The target is a bacterial DinB-like domain-containing protein.

Target sequence: MKRPETGEFAEYYAKYIAKVPGTDVLSILESERLQMSRLFTGRSERDGNFRYAPGKWTIKEVLGHISDTERIFTYRTLRIARCDQTPLASFEQDDFVNNGGFAARALADLAEEFNAVRGASVALFRSFNDAAWSRRGVASQKEVTVRALGFITAGHQIHHRMVLEEQYFPAIPRA

Starting minibinder: MSEERRKLVRRIVETEMYLEDLEREIRQALRKEDLDEEARADAESTIEFLDFWINFLDRTIFRLQGEAQ

Backbone model:
């Protein structure tokens, strides 16, 4: 599989695609599934409520956002790969987080949800043949290919893993 | 979207990526360098300004493209 080219995605998503090394997006998604699992192993429920600065999401909210966004992106891949030309709706990530109820959920539960969501994403993507990966649709009023959505899915989650590792977890006060 | 607007959006996206990398580099320096108190405070303020401008550039991109996510 090749990397998505100009015209396969809205320019905003170039920053997520850039975070994906190489072209083997399935291998990346599986490796990232393990890295995310390791990142949350042994983390306390209290860690889940940490935010590194006023106005920033908590760790729980970041994790819930990753799962919500992956569901939206892979829903788009499903419909486009099935040759459904229906223009697909945008979503407002802040509204999803504000209404997600993530603070009331256990950190371990949110991590388990991500692992399940990623498992479903990988199963779907593994089923795609070359023609499916090249299919084009419209999401959020912009053209996008299934291939681009696959890279965007991986890159978006990698971005947030890096933020968690570099900005959130190192800043948690020691017990 | 016109070709000129597309080029502008691409330039803004690339600038945002550069600013994100710079912010990350400054955070790494704060963890690794023996900075005096004044230099440390300045670096922390720079991170806050970079974060503000990165978010502002996101909004500008969406307005120029005419989309939500």
């Amino acid at each position: 599989m090749k990397r998505p080219e100009t015209g396969e995605f809205a320019e905003y998503y170039a920053k997520y695609i850039a975070k994906v090394p190489g072209t083997d997006v399935l291998s990346i998604l599986e490796s990232e599934r393990l890295q995310m699992s390791r990142l949350f192993t042994g983390r306390s429920e209290r860690d889940g409520n940490f935010r590194y600065a006023p106005g920033k999401w908590t760790i729980k909210e970041v994790l819930g956002h990753i799962s919500d966004t992956e569901r939206i992106f892979t829903y788009r891949t499903l419909r486009i790969a099935r040759c459904d030309q229906t223009p697909l709706a945008s979503f407002e990530q802040d509204d999803f987080v504000n209404n997600g109820g993530f603070a009331a959920r256990a950190l371990a539960d949110l991590a388990e949800e991500f692992n399940a969501v990623r498992g479903a994403s990988v199963a779907l993507f593994r089923s795609f043949n070359d023609a499916a990966w090249s299919r084009r649709g419209v999401a959020s009023q912009k053209e996008v290919t299934v291939r681009a959505l696959g890279f965007i899915t991986a890159g978006h989650q990698i971005h947030h893993r890096m933020v968690l590792e570099e900005q959130y977890f190192p800043a948690i006060p020691r017990a | 979207m016109s070709e000129e607007r597309r080029k502008l959006v691409r330039r803004i996206v690339e600038t945002e990526m550069y600013l994100e990398d710079l912010e990350r580099e400054i955070r790494q320096a704060l963890r690794k360098e023996d900075l005096d108190e004044e230099a440390r405070a300045d670096a922390e303020s720079t991170i806050e300004f970079l974060d503000f401008w990165i978010n502002f550039l996101d909004r500008t991109i969406f307005r120029l493209q005419g989309e939500a996510q």

All structures and binding outcomes here come from computation, not from experiment.

The first mutant, Val13Leu, ranks far lower than the starting design. Val13, in the binder's first helix, lightly brushes the target's Glu11, Tyr12, Ala14 and Lys15. With leucine, the binder can no longer be placed reliably on the target. Those light contacts may mark a space too small for a longer side chain, and valine stays.

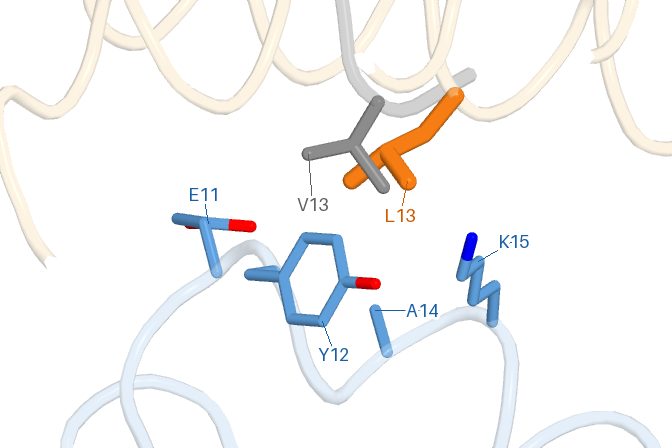
Val13Leu, with the old side chain in gray, the new one in orange, and target Glu11, Tyr12, Ala14 and Lys15 in blue. Only one of the repeated predictions is pictured each time, with dashes for its possible hydrogen bonds; a bond that most other predictions lack is treated as absent in the text.

Gln69Tyr leaves predicted affinity about the same. The binder's terminal glutamine rests against target Phe91, shares a backbone hydrogen bond with it, and bonds to target Gln93. Tyrosine keeps the Phe91 contacts and trades the Gln93 bond for packing with target Tyr12 and Phe73 and hydrogen bonds to Tyr16 and Arg76. The contacts do not explain why this brings no gain, and the mutation is dropped.

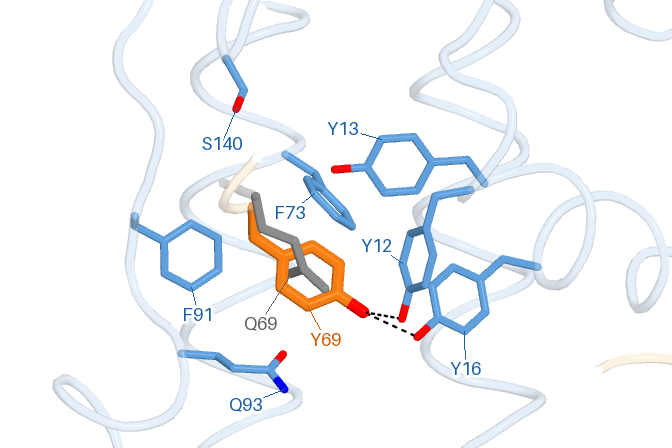
Gln69Tyr among target Tyr12, Tyr13, Tyr16, Phe73, Phe91, Gln93 and Ser140.

Glu16Asn is a poorer predicted binder. Glu16, in the binder's first helix, forms a salt bridge with target Lys15, whereas the mutant has no dependable modelled placement. Asparagine is shorter and neutral, so loss of the charge pair is a likely cause. Glutamate remains.

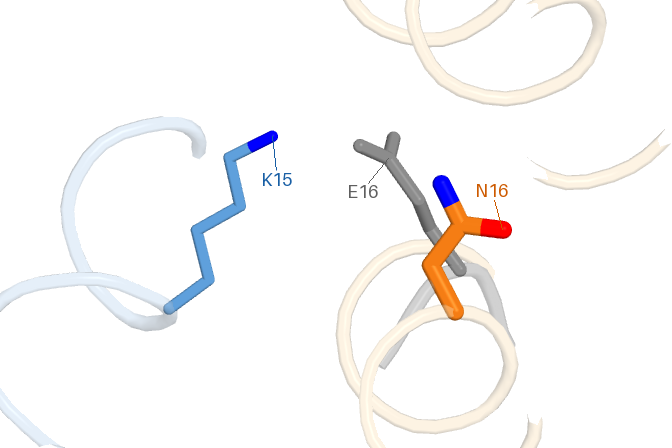
Glu16Asn beside target Lys15.

With Ala68Thr, the ranking is essentially unchanged. Either residue in the binder's tail hydrogen bonds through its backbone to target Ser140. Threonine also bonds to target Ser90 and touches Glu92, but contacts on a potentially mobile tail may be worth little. Alanine is retained.

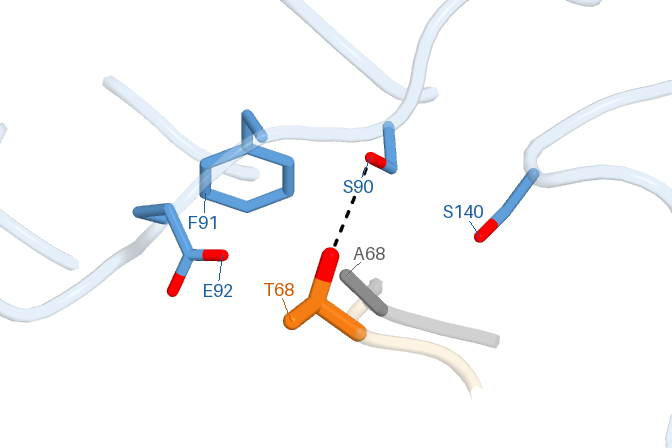
Ala68Thr with target Ser90, Phe91, Glu92 and Ser140.

Met17Trp makes predicted affinity fall sharply. Methionine in the binder's first helix lies against target Lys15, and with tryptophan the model finds no convincing complex. A flexible side chain can mould itself along a lysine's hydrocarbon stem, which a large, rigid ring may be unable to do here. Methionine stays.

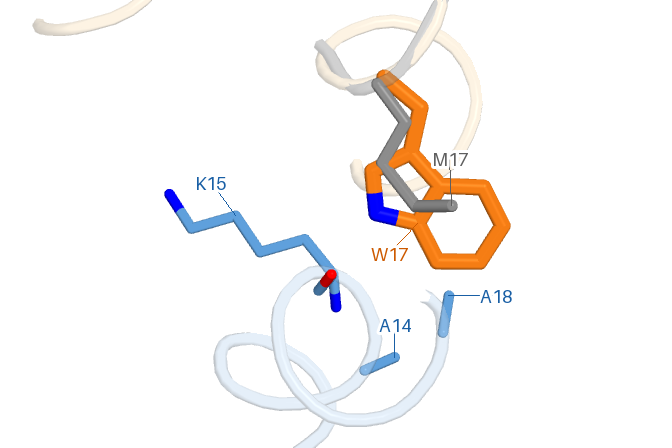
Met17Trp near target Ala14, Lys15 and Ala18.

Glu67Met ranks higher and becomes the best design so far. Glutamate in the binder's tail leans on target Lys142 without forming a salt bridge. Methionine settles against target Ala10 and Tyr13, and binder Asp58 gains a hydrogen bond to target Tyr12. A nonpolar chain probably suits this methyl group and aromatic ring better than a carboxylate would.

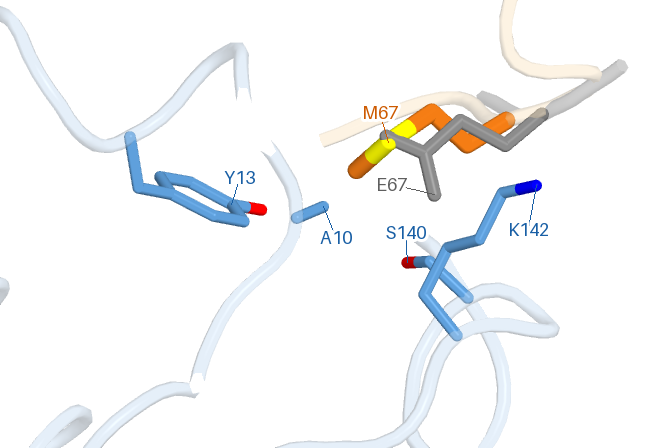
Glu67Met with target Ala10, Tyr13, Ser140 and Lys142.

On that background, Arg27Met ranks worse. Arg27, in the binder's first helix, both lies against target Gln167 and hydrogen bonds to it. Methionine preserves only the packing, apparently giving up a polar interaction for nothing in return, and is not kept.

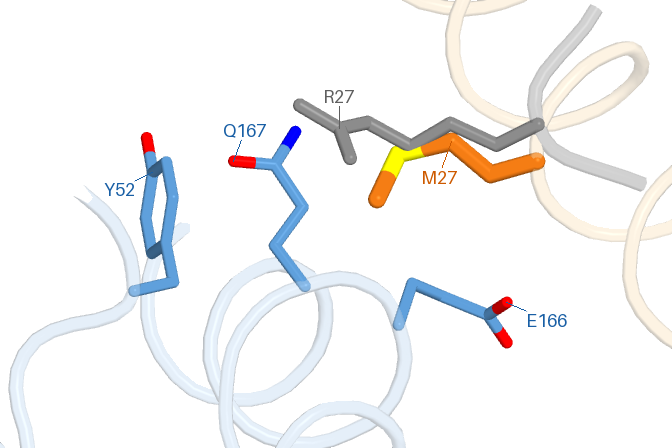
Arg27Met near target Tyr52, Glu166 and Gln167.

Arg27Phe is a far better predicted binder. Phenylalanine also forfeits the hydrogen bond, but it contacts target Tyr52 as well as Gln167. Elsewhere, binder Glu16 and Asp51 gain packing against target Lys15 and Lys56 respectively, although binder Arg24 comes near the like charge of target Lys19. Since methionine does not engage Tyr52, the meeting of aromatic rings is a plausible source of the gain. Phe27 joins Met67 in the best design so far.

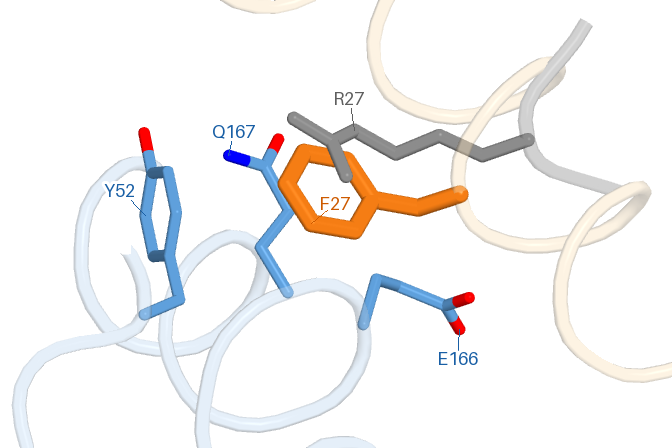
Arg27Phe near target Tyr52, Glu166 and Gln167.

With Arg31His, predicted affinity falls. Late in the binder's first helix, Arg31 forms a salt bridge with target Glu166, hydrogen bonds to its backbone and touches Pro170. Histidine rests on target Pro170 and Ala171 but makes neither link to Glu166, probably because it is shorter and mostly neutral. Binder Met67 also loses contact with target Tyr12, and a new salt bridge from binder Glu20 to target Lys15 does not compensate. Arginine stays.

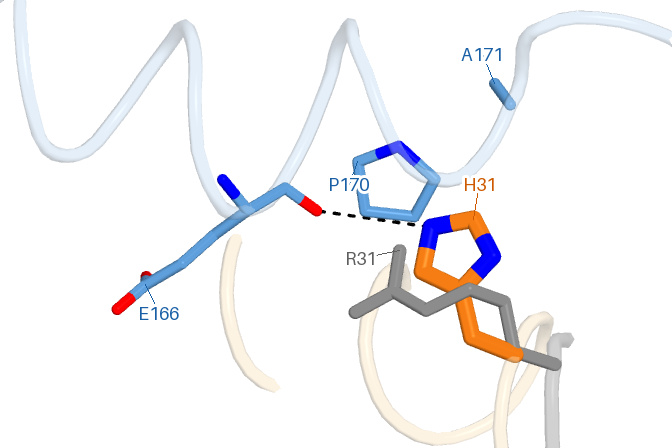
Arg31His with target Glu166, Pro170 and Ala171.

Val13Phe ranks far worse than the best design so far. Valine's glancing contacts with target Glu11, Tyr12, Ala14 and Lys15 again give way to an uncertain binding position. Two larger side chains have now behaved alike, which strengthens the inference that room is limited. Valine is kept.

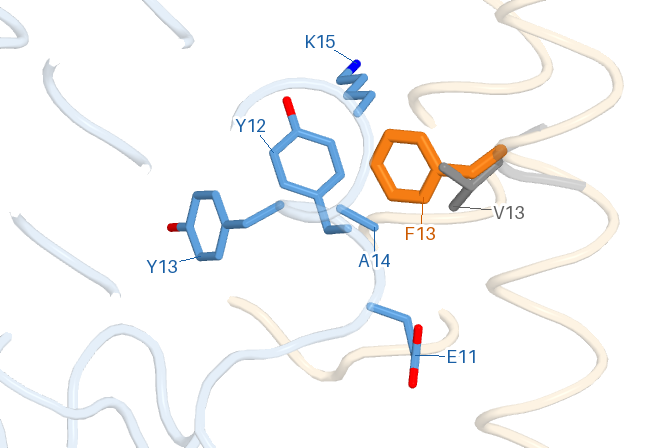
Val13Phe laid onto the earlier design's pose, with target Glu11, Tyr12, Tyr13, Ala14 and Lys15.

Glu20Asp ranks about level. Both acids only graze target His159 from the binder's first helix, so shortening the side chain while keeping its charge seems to disturb little. The mutation is not carried forward.

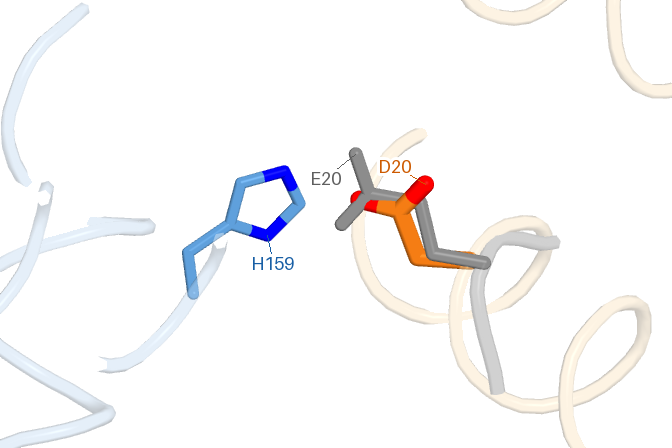
Glu20Asp beside target His159.

Asp58Ala is a much poorer predicted binder. From the binder's second helix, aspartate touches and hydrogen bonds to target Tyr12 while pairing with the charge of Lys15. Alanine retains only a faint contact with Tyr12. Binder Arg10 and Val13 gain packing against target Glu11, but this apparently cannot replace a carboxylate that holds both partners. Aspartate remains.

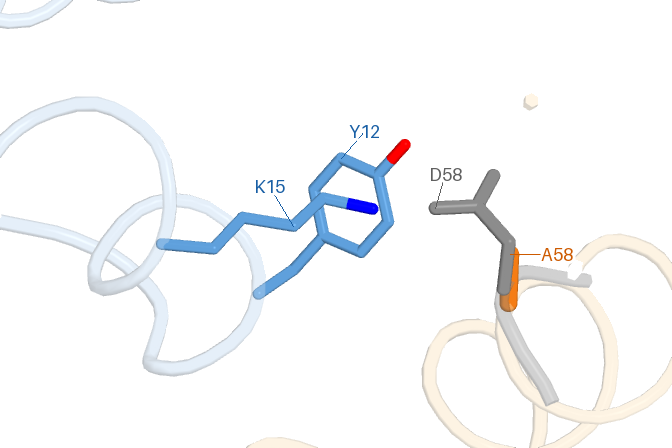
Asp58Ala with target Tyr12 and Lys15.

Glu23Gly ranks far lower and is discarded. Binder Glu23 only skims target Tyr52 and Gln167, and glycine makes no lasting contact, so direct interactions explain little. Glycine may instead loosen the first helix. That would fit the losses elsewhere: binder Glu16 and Asp51 stop packing against target Lys15 and Lys56, and binder Arg31 loses its bond to the backbone of target Glu166.

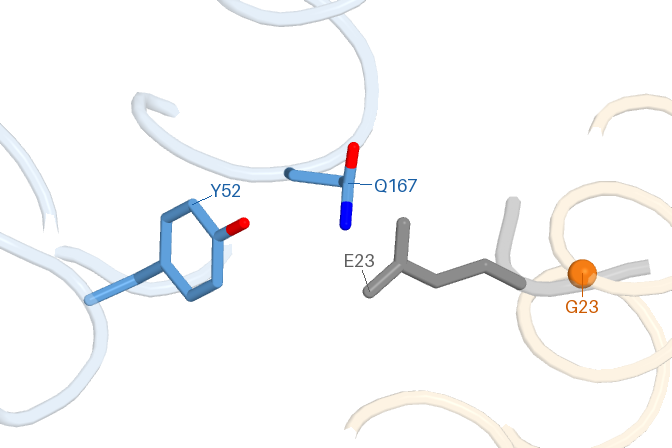
Glu23Gly near target Tyr52 and Gln167.

For Arg24His, predicted affinity falls steeply. Arginine in the binder's first helix lies against target Glu166, close to the positive Lys19. Histidine keeps that packing and adds a hydrogen bond to Glu166, while binder Glu20 pairs with target Lys19 and binder Ala68 bonds to target Ser140. However, binder Phe27 exchanges target Tyr52 for Glu166, and binder Arg31 loses its hold on the target's Pro170 and Glu166 backbone. These neighbouring losses probably outweigh the gains, and arginine stays.

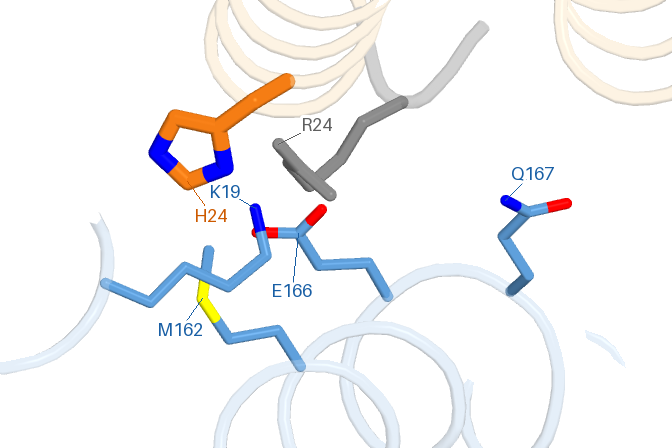
Arg24His with target Lys19, Met162, Glu166 and Gln167.

With Gln65Glu, predicted affinity rises. At the end of the binder's second helix, both residues sit against target Ala10 and Glu11 and hydrogen bond to the backbone of Glu11 and Tyr12. The mutant adds a bond from its own backbone to target Lys142. A carboxylate may also accept hydrogen bonds from the target's backbone more strongly than an amide does. The mutation is kept.

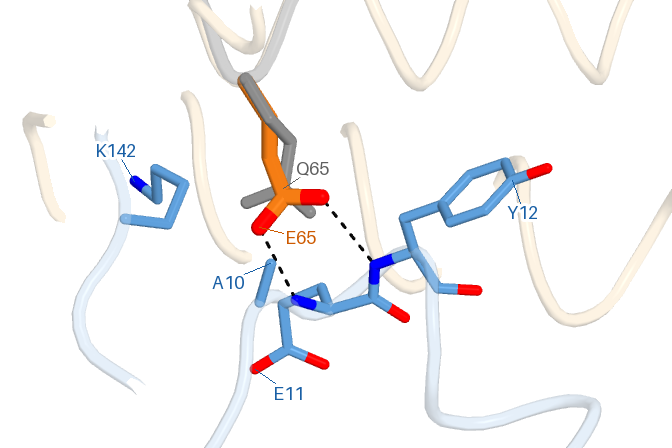
Gln65Glu with target Ala10, Glu11, Tyr12 and Lys142.

Phe27Tyr ranks far worse. The binder's ring still meets target Tyr52 but no longer Gln167, and target Glu166 loses its hydrogen bond with binder Gln28 and its salt bridge with binder Arg31. New interactions from binder Arg6, Arg24 and Ala68 to target Thr6, Glu166 and Ser140, respectively, do not offset this, nor does relief of the charge repulsion at target Lys19. The added hydroxyl may need room or a polar partner, shifting this part of the helix. Phenylalanine stays.

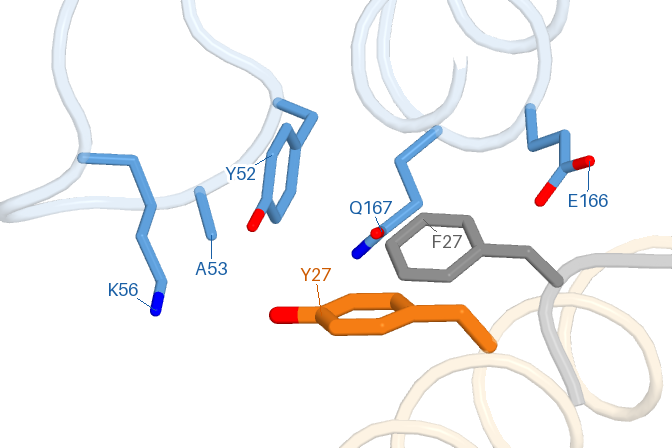
Phe27Tyr with target Tyr52, Ala53, Lys56, Glu166 and Gln167.

The best design overall is Arg27Phe/Gln65Glu/Glu67Met, a far better predicted binder than the start, with a confidently modelled interface.

Final sequence: MSEERRKLVRRIVETEMYLEDLEREIFQALRKEDLDEEARADAESTIEFLDFWINFLDRTIFRLEGMAQ

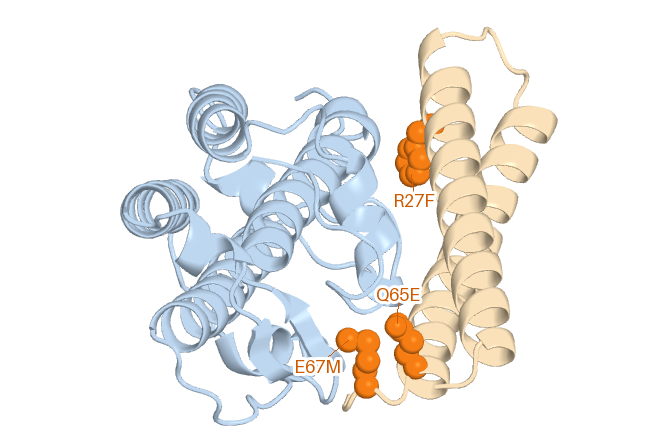
The whole final complex, with the target in pale blue, the binder in pale orange and the Arg27Phe/Gln65Glu/Glu67Met side chains as orange spheres.

The predictions favor a binder that engages two main regions of this target. Around the target's Ala10 to Lys15, they favor acidic binder residues at 16 and 58 to pair with Lys15, glutamate at 65 to meet the target's backbone, and nonpolar methionine at 67. A compact valine at 13 and a flexible methionine at 17 suit the same region, where the untested binder Ile61 and Phe62 cover target Tyr12. Around the target's Tyr52, Glu166 and Gln167, they favor phenylalanine at binder position 27, flanked by long, positive arginines at 24 and 31.

The predictions argue against extra bulk at binder positions 13 and 17, removal of the acids at 16 and 58, histidine at 24 or 31, methionine or tyrosine at 27, and glycine within the helix at 23. The substitutions tried at 20, 68 and 69 make little difference, even when they add contacts.